# Substitutions in a nanobody directed at a Sel1 repeat protein

The target is a Sel1 repeat family protein from Linnemannia hyalina, possibly a single domain of it. Its site is a mostly helical surface combining aromatic and charged side chains.

Target sequence: MRNGGDYLEQDYSKALQWYLKASDAGNASAMFNIGFMYDDGRGVEQDAGKAMDWCLKASDSGDARAMFNIGFMYRIGRGVEQDDGKAMEWYTKARSAELAGVTA

Starting nanobody: QVQLVESGGGLVQAGGSLRLSCAASGFTSNDWLVWWYRQAPGKEREWVAAINDEGDLTWYADSVKGRFTISRDNAKNTVYLQMNSLKPEDTAVYYCNVLYKESADRTGRYWGQGTQVTVSA

Numbering is sequential along each chain rather than by an antibody scheme. The starting binder covers target Phe32, Phe36, Phe68 and Phe72. All structures and binding outcomes here are computational predictions, untested by experiment. Each design modifies the baseline, the best design so far, and its substitutions persist only if it becomes the new baseline.

## L57I/K101Q

Binder Leu57 rests against target Phe68, Tyr91 and Arg95, while binder Lys101 meets target Ile76 and Gln82. Predicted binding is greatly reduced. No reliable pose emerges, so contacts cannot explain the loss.

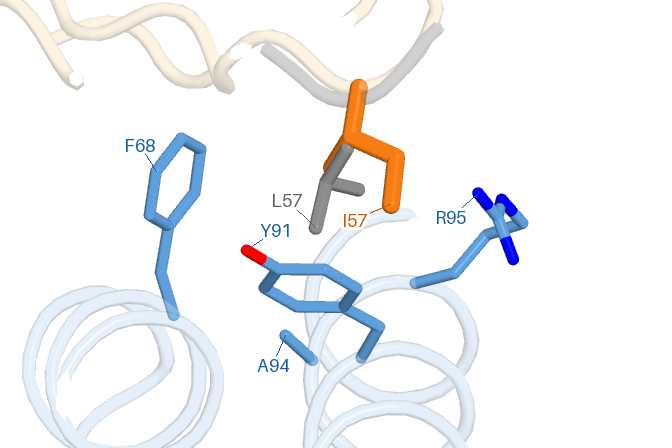
L57I overlaid on the baseline pose, with the old side chain gray, the new orange, and target Phe68, Tyr91 and Arg95 blue. Throughout, dashed lines are the polar contacts of just the one model drawn; only those that persist from model to model count as bonds in the text.

## D31I/L33Y/L57I

Binder Asp31 forms a salt bridge with target Arg75, Leu33 contacts target Phe68 and Phe72, and Leu57 reaches target Tyr91 and Arg95. The modelled interface improves, making this the baseline. Tyr33 spans target Phe72, Arg75 and Ile76, Ile31 makes only glancing contact, and Ile57 loses Arg95. The broader ring may help, though its contribution is not isolated.

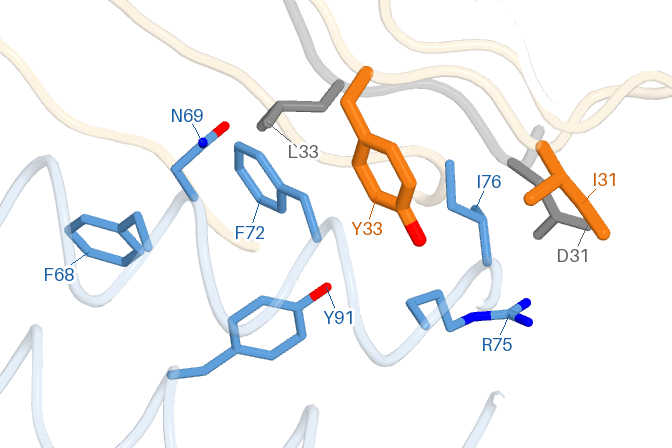
L33Y and D31I beside target Phe72, Arg75 and Ile76.

## W59K/R109Y

Binder Trp59 lies against target Arg65, Phe68 and Glu98, and Arg109 pairs with target Asp39. The design comes out far behind in the prediction. The binder adopts a different pose, with Lys59 at target Asp39 and Tyr109 at target Asp84, suggesting that one or both original residues help orient it.

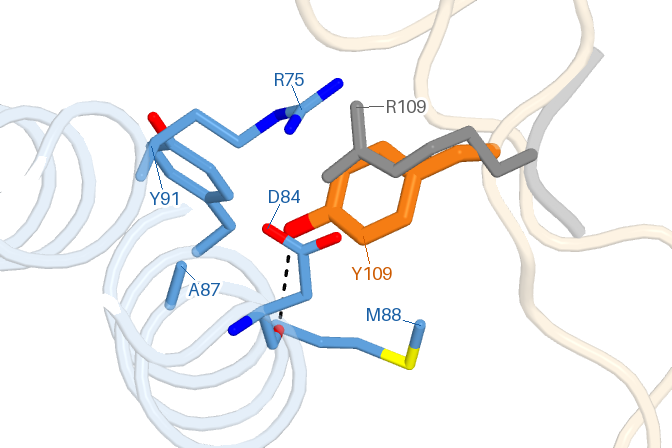
R109Y near target Arg75, Asp84 and Met88, with the old binder overlaid on the new pose.

## W59Y/K101I

Binder Trp59 hydrogen-bonds to target Glu98, and Lys101 to the backbone of target Ile76. Predicted binding falls steeply, and no dependable pose is found. A smaller ring and the loss of a side-chain hydrogen-bond donor are both possible causes.

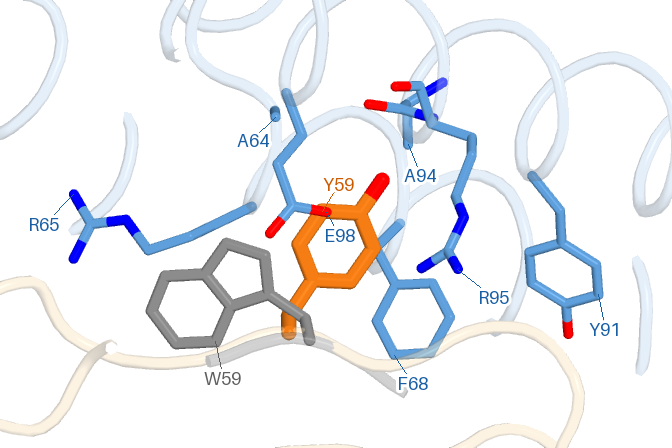
W59Y with target Arg65, Phe68 and Glu98.

## I51L/I57L

Binder Ile51 has no stable contact, whereas Ile57 touches target Phe68 and Tyr91. Predicted binding is essentially unchanged, and the baseline stands. Leu51 grazes target Phe72 and Leu57 regains target Arg95, so these hydrophobic isomers appear interchangeable here.

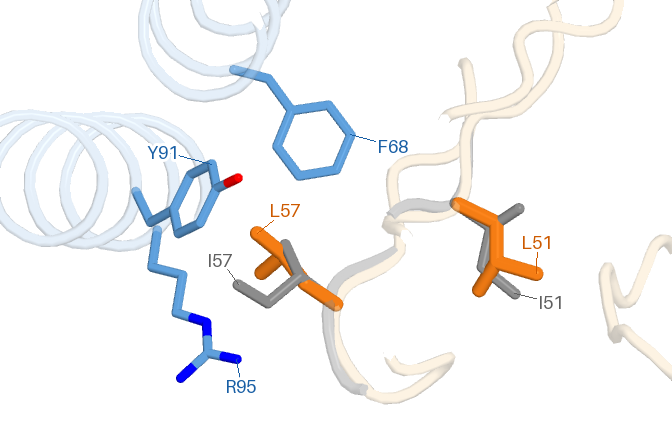
I57L and I51L with target Phe68, Tyr91 and Arg95.

## L99Y/K101Q/A104V

In the binder's CDR3, Leu99 contacts target Phe72, Ile76 and Arg78, Lys101 bonds to the Ile76 backbone, and Ala104 has no steady partner. The modelled interface deteriorates. Gln101 preserves the bond and Tyr99 hydrogen-bonds to target Asp39 and Asn69, but binder Trp35 loses target Phe36 and its own bond to Asn69. Competition for Asn69 may be responsible.

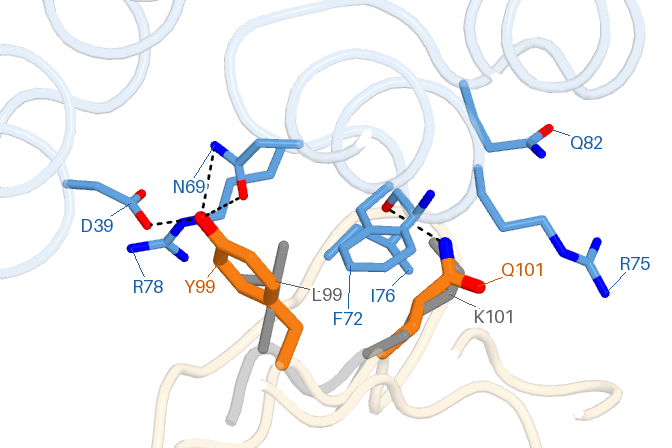
L99Y and K101Q with target Asp39, Asn69 and Ile76.

## Y33H/T107V/R109Y

Binder Tyr33 covers target Phe72, Arg75 and Ile76, Thr107 hydrogen-bonds to target Arg78, and Arg109 pairs with target Asp39. Predicted binding is reduced. His33 keeps only Phe72, Val107 loses the hydrogen bonding, and Tyr109 exchanges the salt bridge for a hydrogen bond to target Asp40. Any of these losses could contribute.

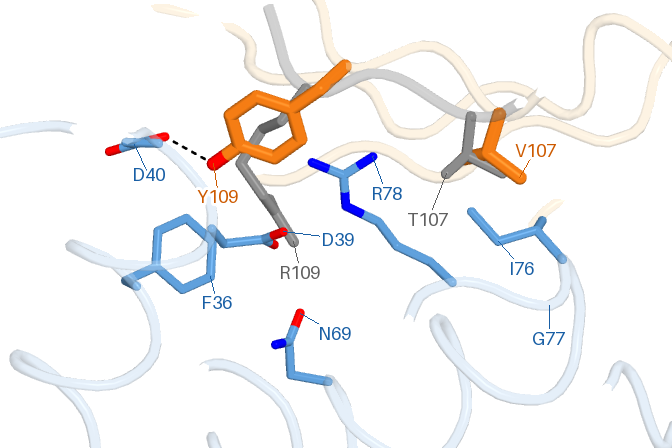
R109Y and T107V near target Asp39, Asp40 and Arg78.

## Y100V/R109W

Binder Tyr100 only brushes target Ile76, while Arg109 engages target Phe36 and Asp39. This design falls far behind in the prediction, without a credible pose. Replacing a cation with a bulky neutral ring beside acidic residues is a plausible cause.

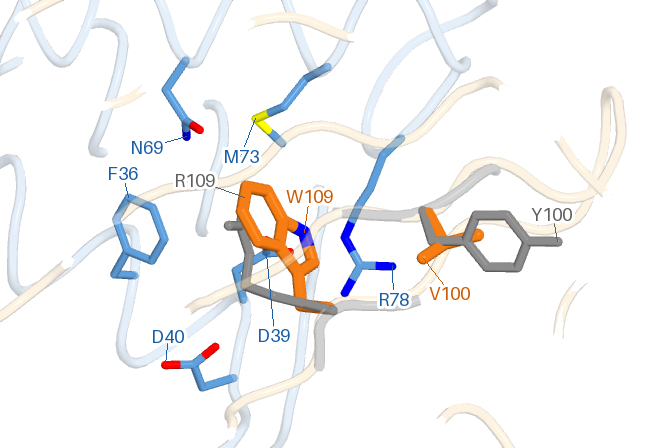
R109W and Y100V overlaid on the baseline pose, with target Phe36, Asp39 and Asp40.

## I31L/I57L/Y100Q

Binder Ile31 and Tyr100 graze target Ile76, and Ile57 meets target Phe68 and Tyr91. The prediction is about level with the baseline, which is retained. Leu31 and Gln100 remain peripheral, probably explaining their tolerance, while Leu57 trades Phe68 for target Arg95.

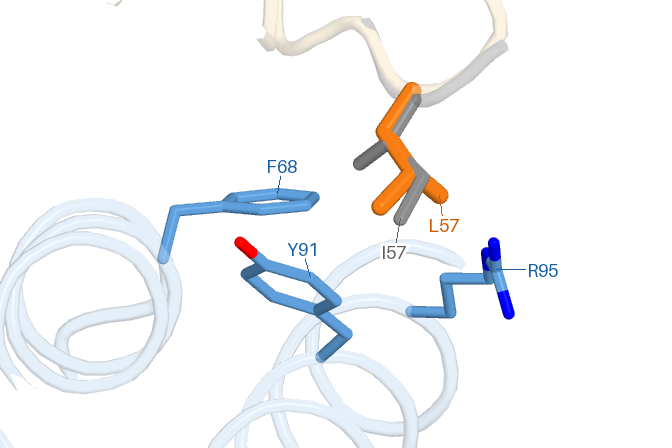
I57L beside target Phe68, Tyr91 and Arg95.

## L99Y/D105G

Binder Leu99 sits against target Phe72, Ile76 and Arg78, while Asp105 makes no lasting contact. Predicted binding is improved, and both substitutions enter the baseline. Tyr99 contacts target Phe36 and hydrogen-bonds to target Asp39, this time leaving Asn69 alone. Gly105 has no steady partner, but its flexibility may help the loop seat the tyrosine.

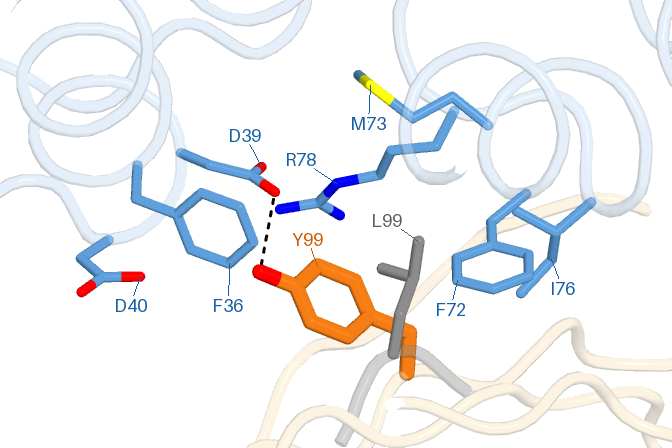
L99Y with target Phe36, Asp39 and Arg78.

## I57L/T58F/N97Y

Binder Ile57 now contacts target Phe68, Phe72 and Tyr91; Thr58 skims target Phe68 and Arg95, and Asn97 target Asp40. The modelled interface deteriorates sharply. In a shifted pose, Leu57 retains only Tyr91, Phe58 lacks a partner, and Tyr97 meets target Phe36, which binder Trp35 loses. The added bulk may crowd out the tryptophan.

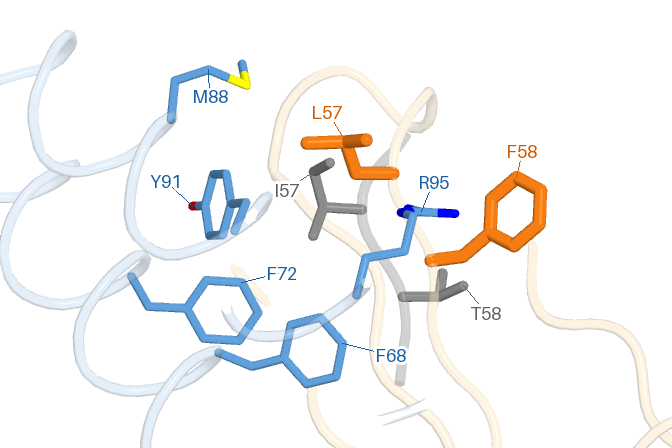
I57L and T58F with target Phe68, Phe72 and Tyr91.

## Y33D/I57L

Binder Tyr33 and Ile57 both lean on target Phe72, with Tyr33 also reaching target Ile76. Predicted binding is much reduced. The pose shifts, Asp33 loses Ile76, and binder Leu57 and Trp35 lose Phe72. A short carboxylate probably suits this hydrophobic patch poorly.

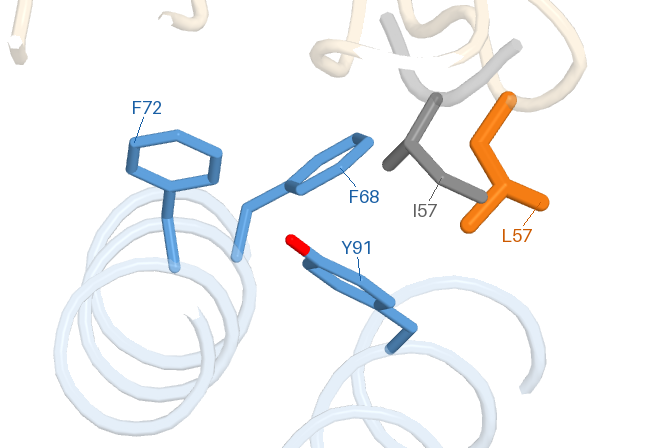
I57L among target Phe68, Phe72 and Tyr91.

## D53R/I57M

Binder Asp53 forms a salt bridge with target Arg75, and Ile57 lies among target Phe68, Phe72 and Tyr91. The prediction places this design far behind. Arg53 brings a like charge close to Arg75, making repulsion likely, and Met57 keeps only Tyr91.

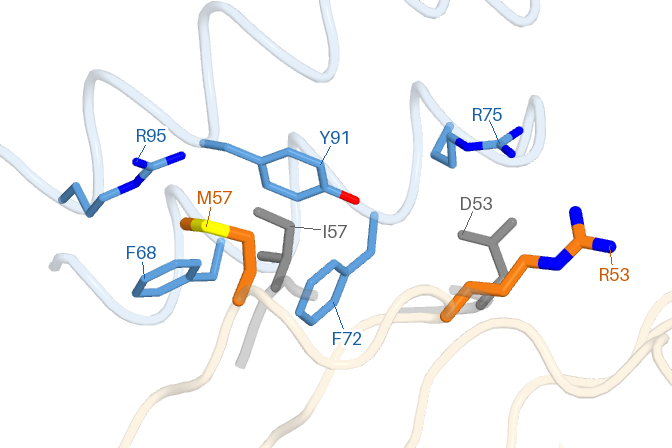
I57M and D53R with target Phe68, Arg75 and Tyr91.

## I31D/Y33A/Y99L

Binder Ile31 grazes target Arg75, Tyr33 covers target Phe72 and Ile76, and Tyr99 engages target Phe36 and Asp39. A large loss of predicted binding follows. Asp31 stays marginal, Ala33 misses Ile76, and Leu99 cannot hydrogen-bond to Asp39. Removing both rings may explain the shifted pose, in which binder Trp35 leaves target Phe32 and Phe36.

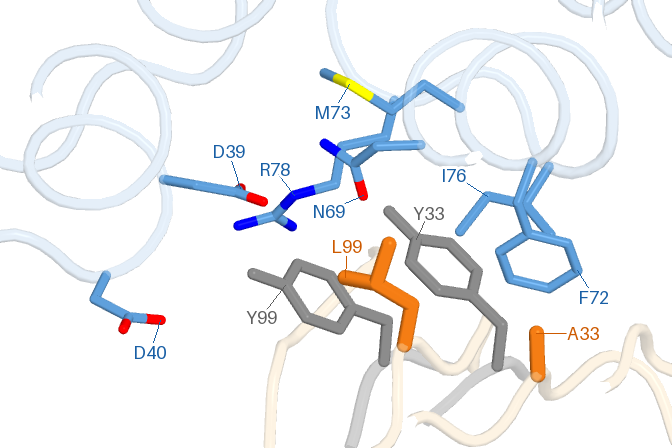
Y99L and Y33A with target Asp39, Phe72 and Ile76.

## Y33N/Y99Q/G108S

Binder Tyr33 reaches target Phe72 and Ile76, Tyr99 meets target Phe36 and Asp39, and Gly108 skims target Arg78. The modelled interface worsens greatly as the pose moves. Ser108 remains peripheral, Asn33 loses Ile76, and Gln99 bonds to Asp39 without covering Phe36. That bond apparently cannot compensate for the lost aromatic packing.

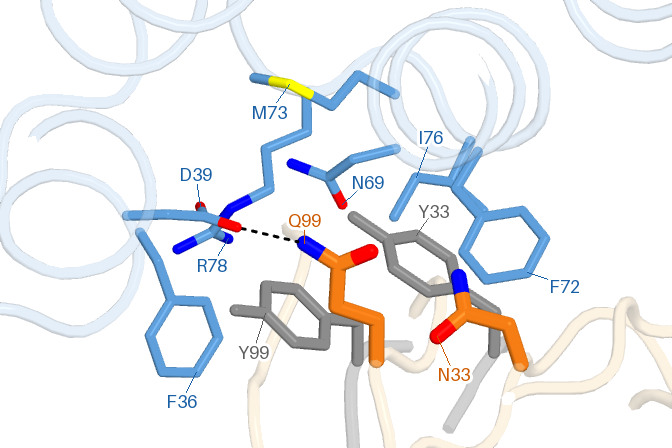
Y99Q and Y33N with target Phe36, Asp39 and Phe72.

## Y33A/T58I/Y99L

Binder Tyr33 and Tyr99 touch target Ile76 and Phe36, respectively, while Thr58 brushes target Phe68. The design comes out behind in the prediction. Ile58 adds little contact, Ala33 holds only target Phe72, and Leu99 returns to target Phe72, Ile76 and Arg78. The missing tyrosines are again the likely cause.

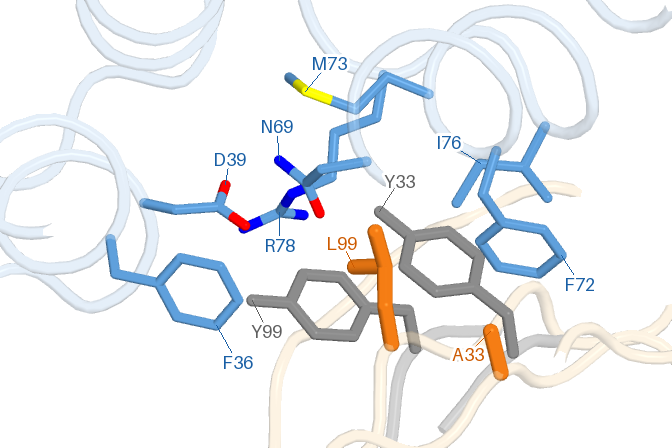
Y99L and Y33A near target Phe36, Phe72 and Ile76.

## D56P/K101Q/A104V

Binder Asp56 and Ala104 lack steady contacts, and Lys101 now touches target Ile76 without a hydrogen bond. This design comes out ahead in the prediction and becomes the baseline. Gln101 hydrogen-bonds to target Gln82 and the Ile76 backbone, Pro56 grazes target Arg95, and Val104 remains unengaged. The amide's bonds may help, as may proline's rigidity, but K101Q also occurs in designs that fall behind, so any benefit seems to depend on context.

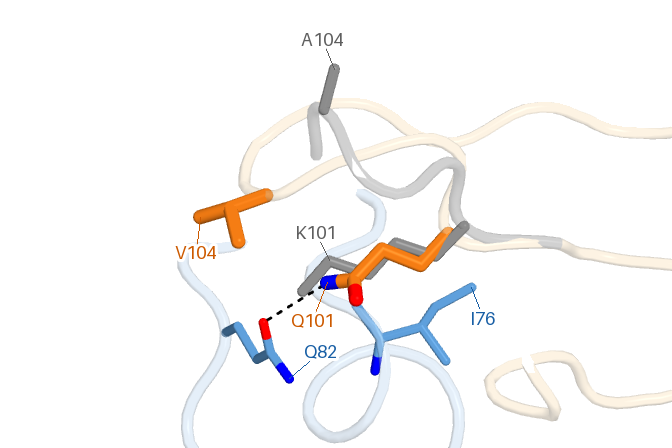
K101Q and A104V with target Ile76 and Gln82.

## W35Y/Y99D/G108D

Binder Trp35 lies among target Phe32, Phe36 and Phe72, Tyr99 contacts target Phe36 and Arg78, and Gly108 brushes Arg78. Predicted binding drops heavily, leaving no trustworthy pose. Lost aromatic surface or added negative charge near target Asp39 could be responsible.

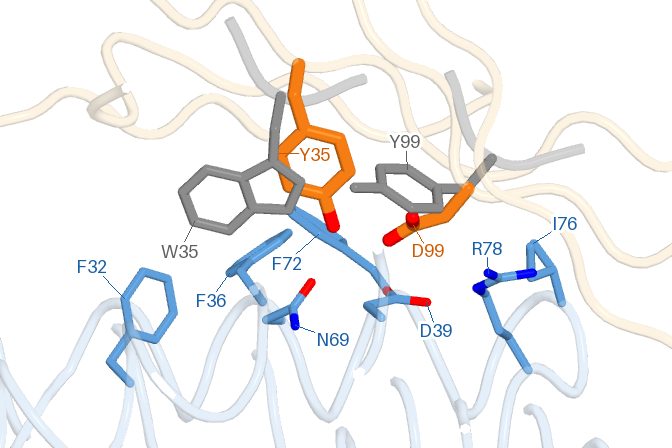
W35Y and Y99D overlaid on the baseline pose, with target Phe32, Phe36 and Asp39.

## W35F/G108I

Besides its aromatic contacts, binder Trp35 hydrogen-bonds to target Asn69, while Gly108 borders target Arg78. Predicted binding is severely reduced, and the binder cannot be placed reliably. Phenylalanine lacks the indole's size and hydrogen-bond donor, although isoleucine might also strain a loop that needs glycine.

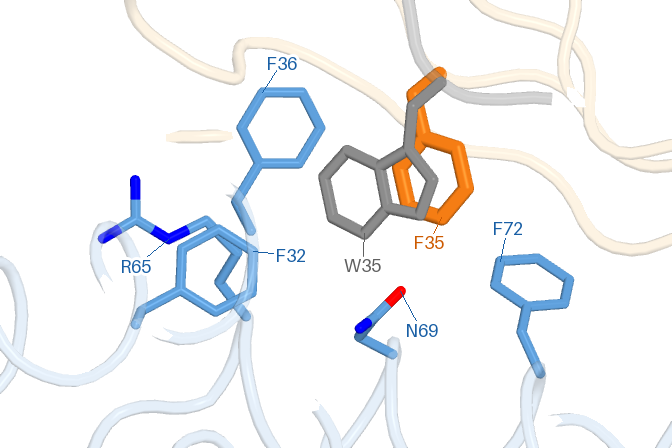
W35F with target Phe32, Phe36 and Asn69.

## The resulting design and the target's preferences

The best design carries D31I/L33Y/D56P/L57I/L99Y/K101Q/A104V/D105G. It comes out far ahead of the start in the prediction, with a confidently modelled interface.

Final nanobody: QVQLVESGGGLVQAGGSLRLSCAASGFTSNIWYVWWYRQAPGKEREWVAAINDEGPITWYADSVKGRFTISRDNAKNTVYLQMNSLKPEDTAVYYCNVYYQESVGRTGRYWGQGTQVTVSA

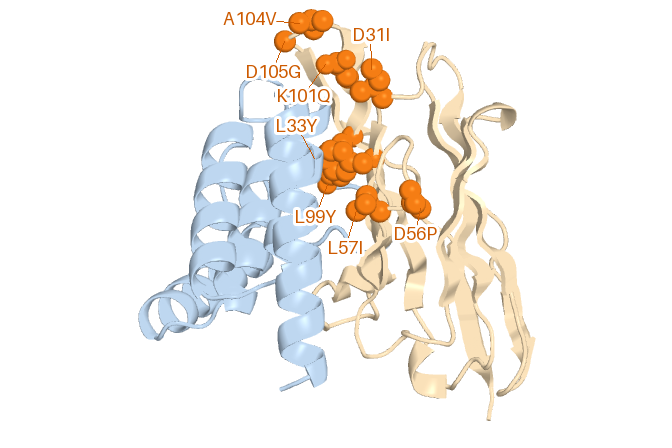
The final complex, with the target pale blue, the binder pale orange, and side chains differing from the start as orange spheres.

The predictions favor aromatic coverage of the target's phenylalanines: binder Trp35 and Trp47 on target Phe32 and Phe36, Tyr33 on target Phe72, Trp59 on target Phe68, and Tyr99, given a suitable loop, on target Phe36. Binder position 57 suits a branched hydrophobic residue, while positions 31 and 100 appear more tolerant.

Around this core, they favor polar partners: binder Asp53 for target Arg75, Arg45 and Arg109 for the target's Asp39/Asp40 patch, Thr107 for target Arg78, and Gln101 for target Gln82 and the Ile76 backbone.

Because substitutions occur in groups, individual roles remain inferences. The predictions nevertheless argue against shrinking the binder's aromatics at 33, 35, 59 and 99, reversing the charge at 53, neutralizing 109, adding bulk at 97, or replacing Gly108.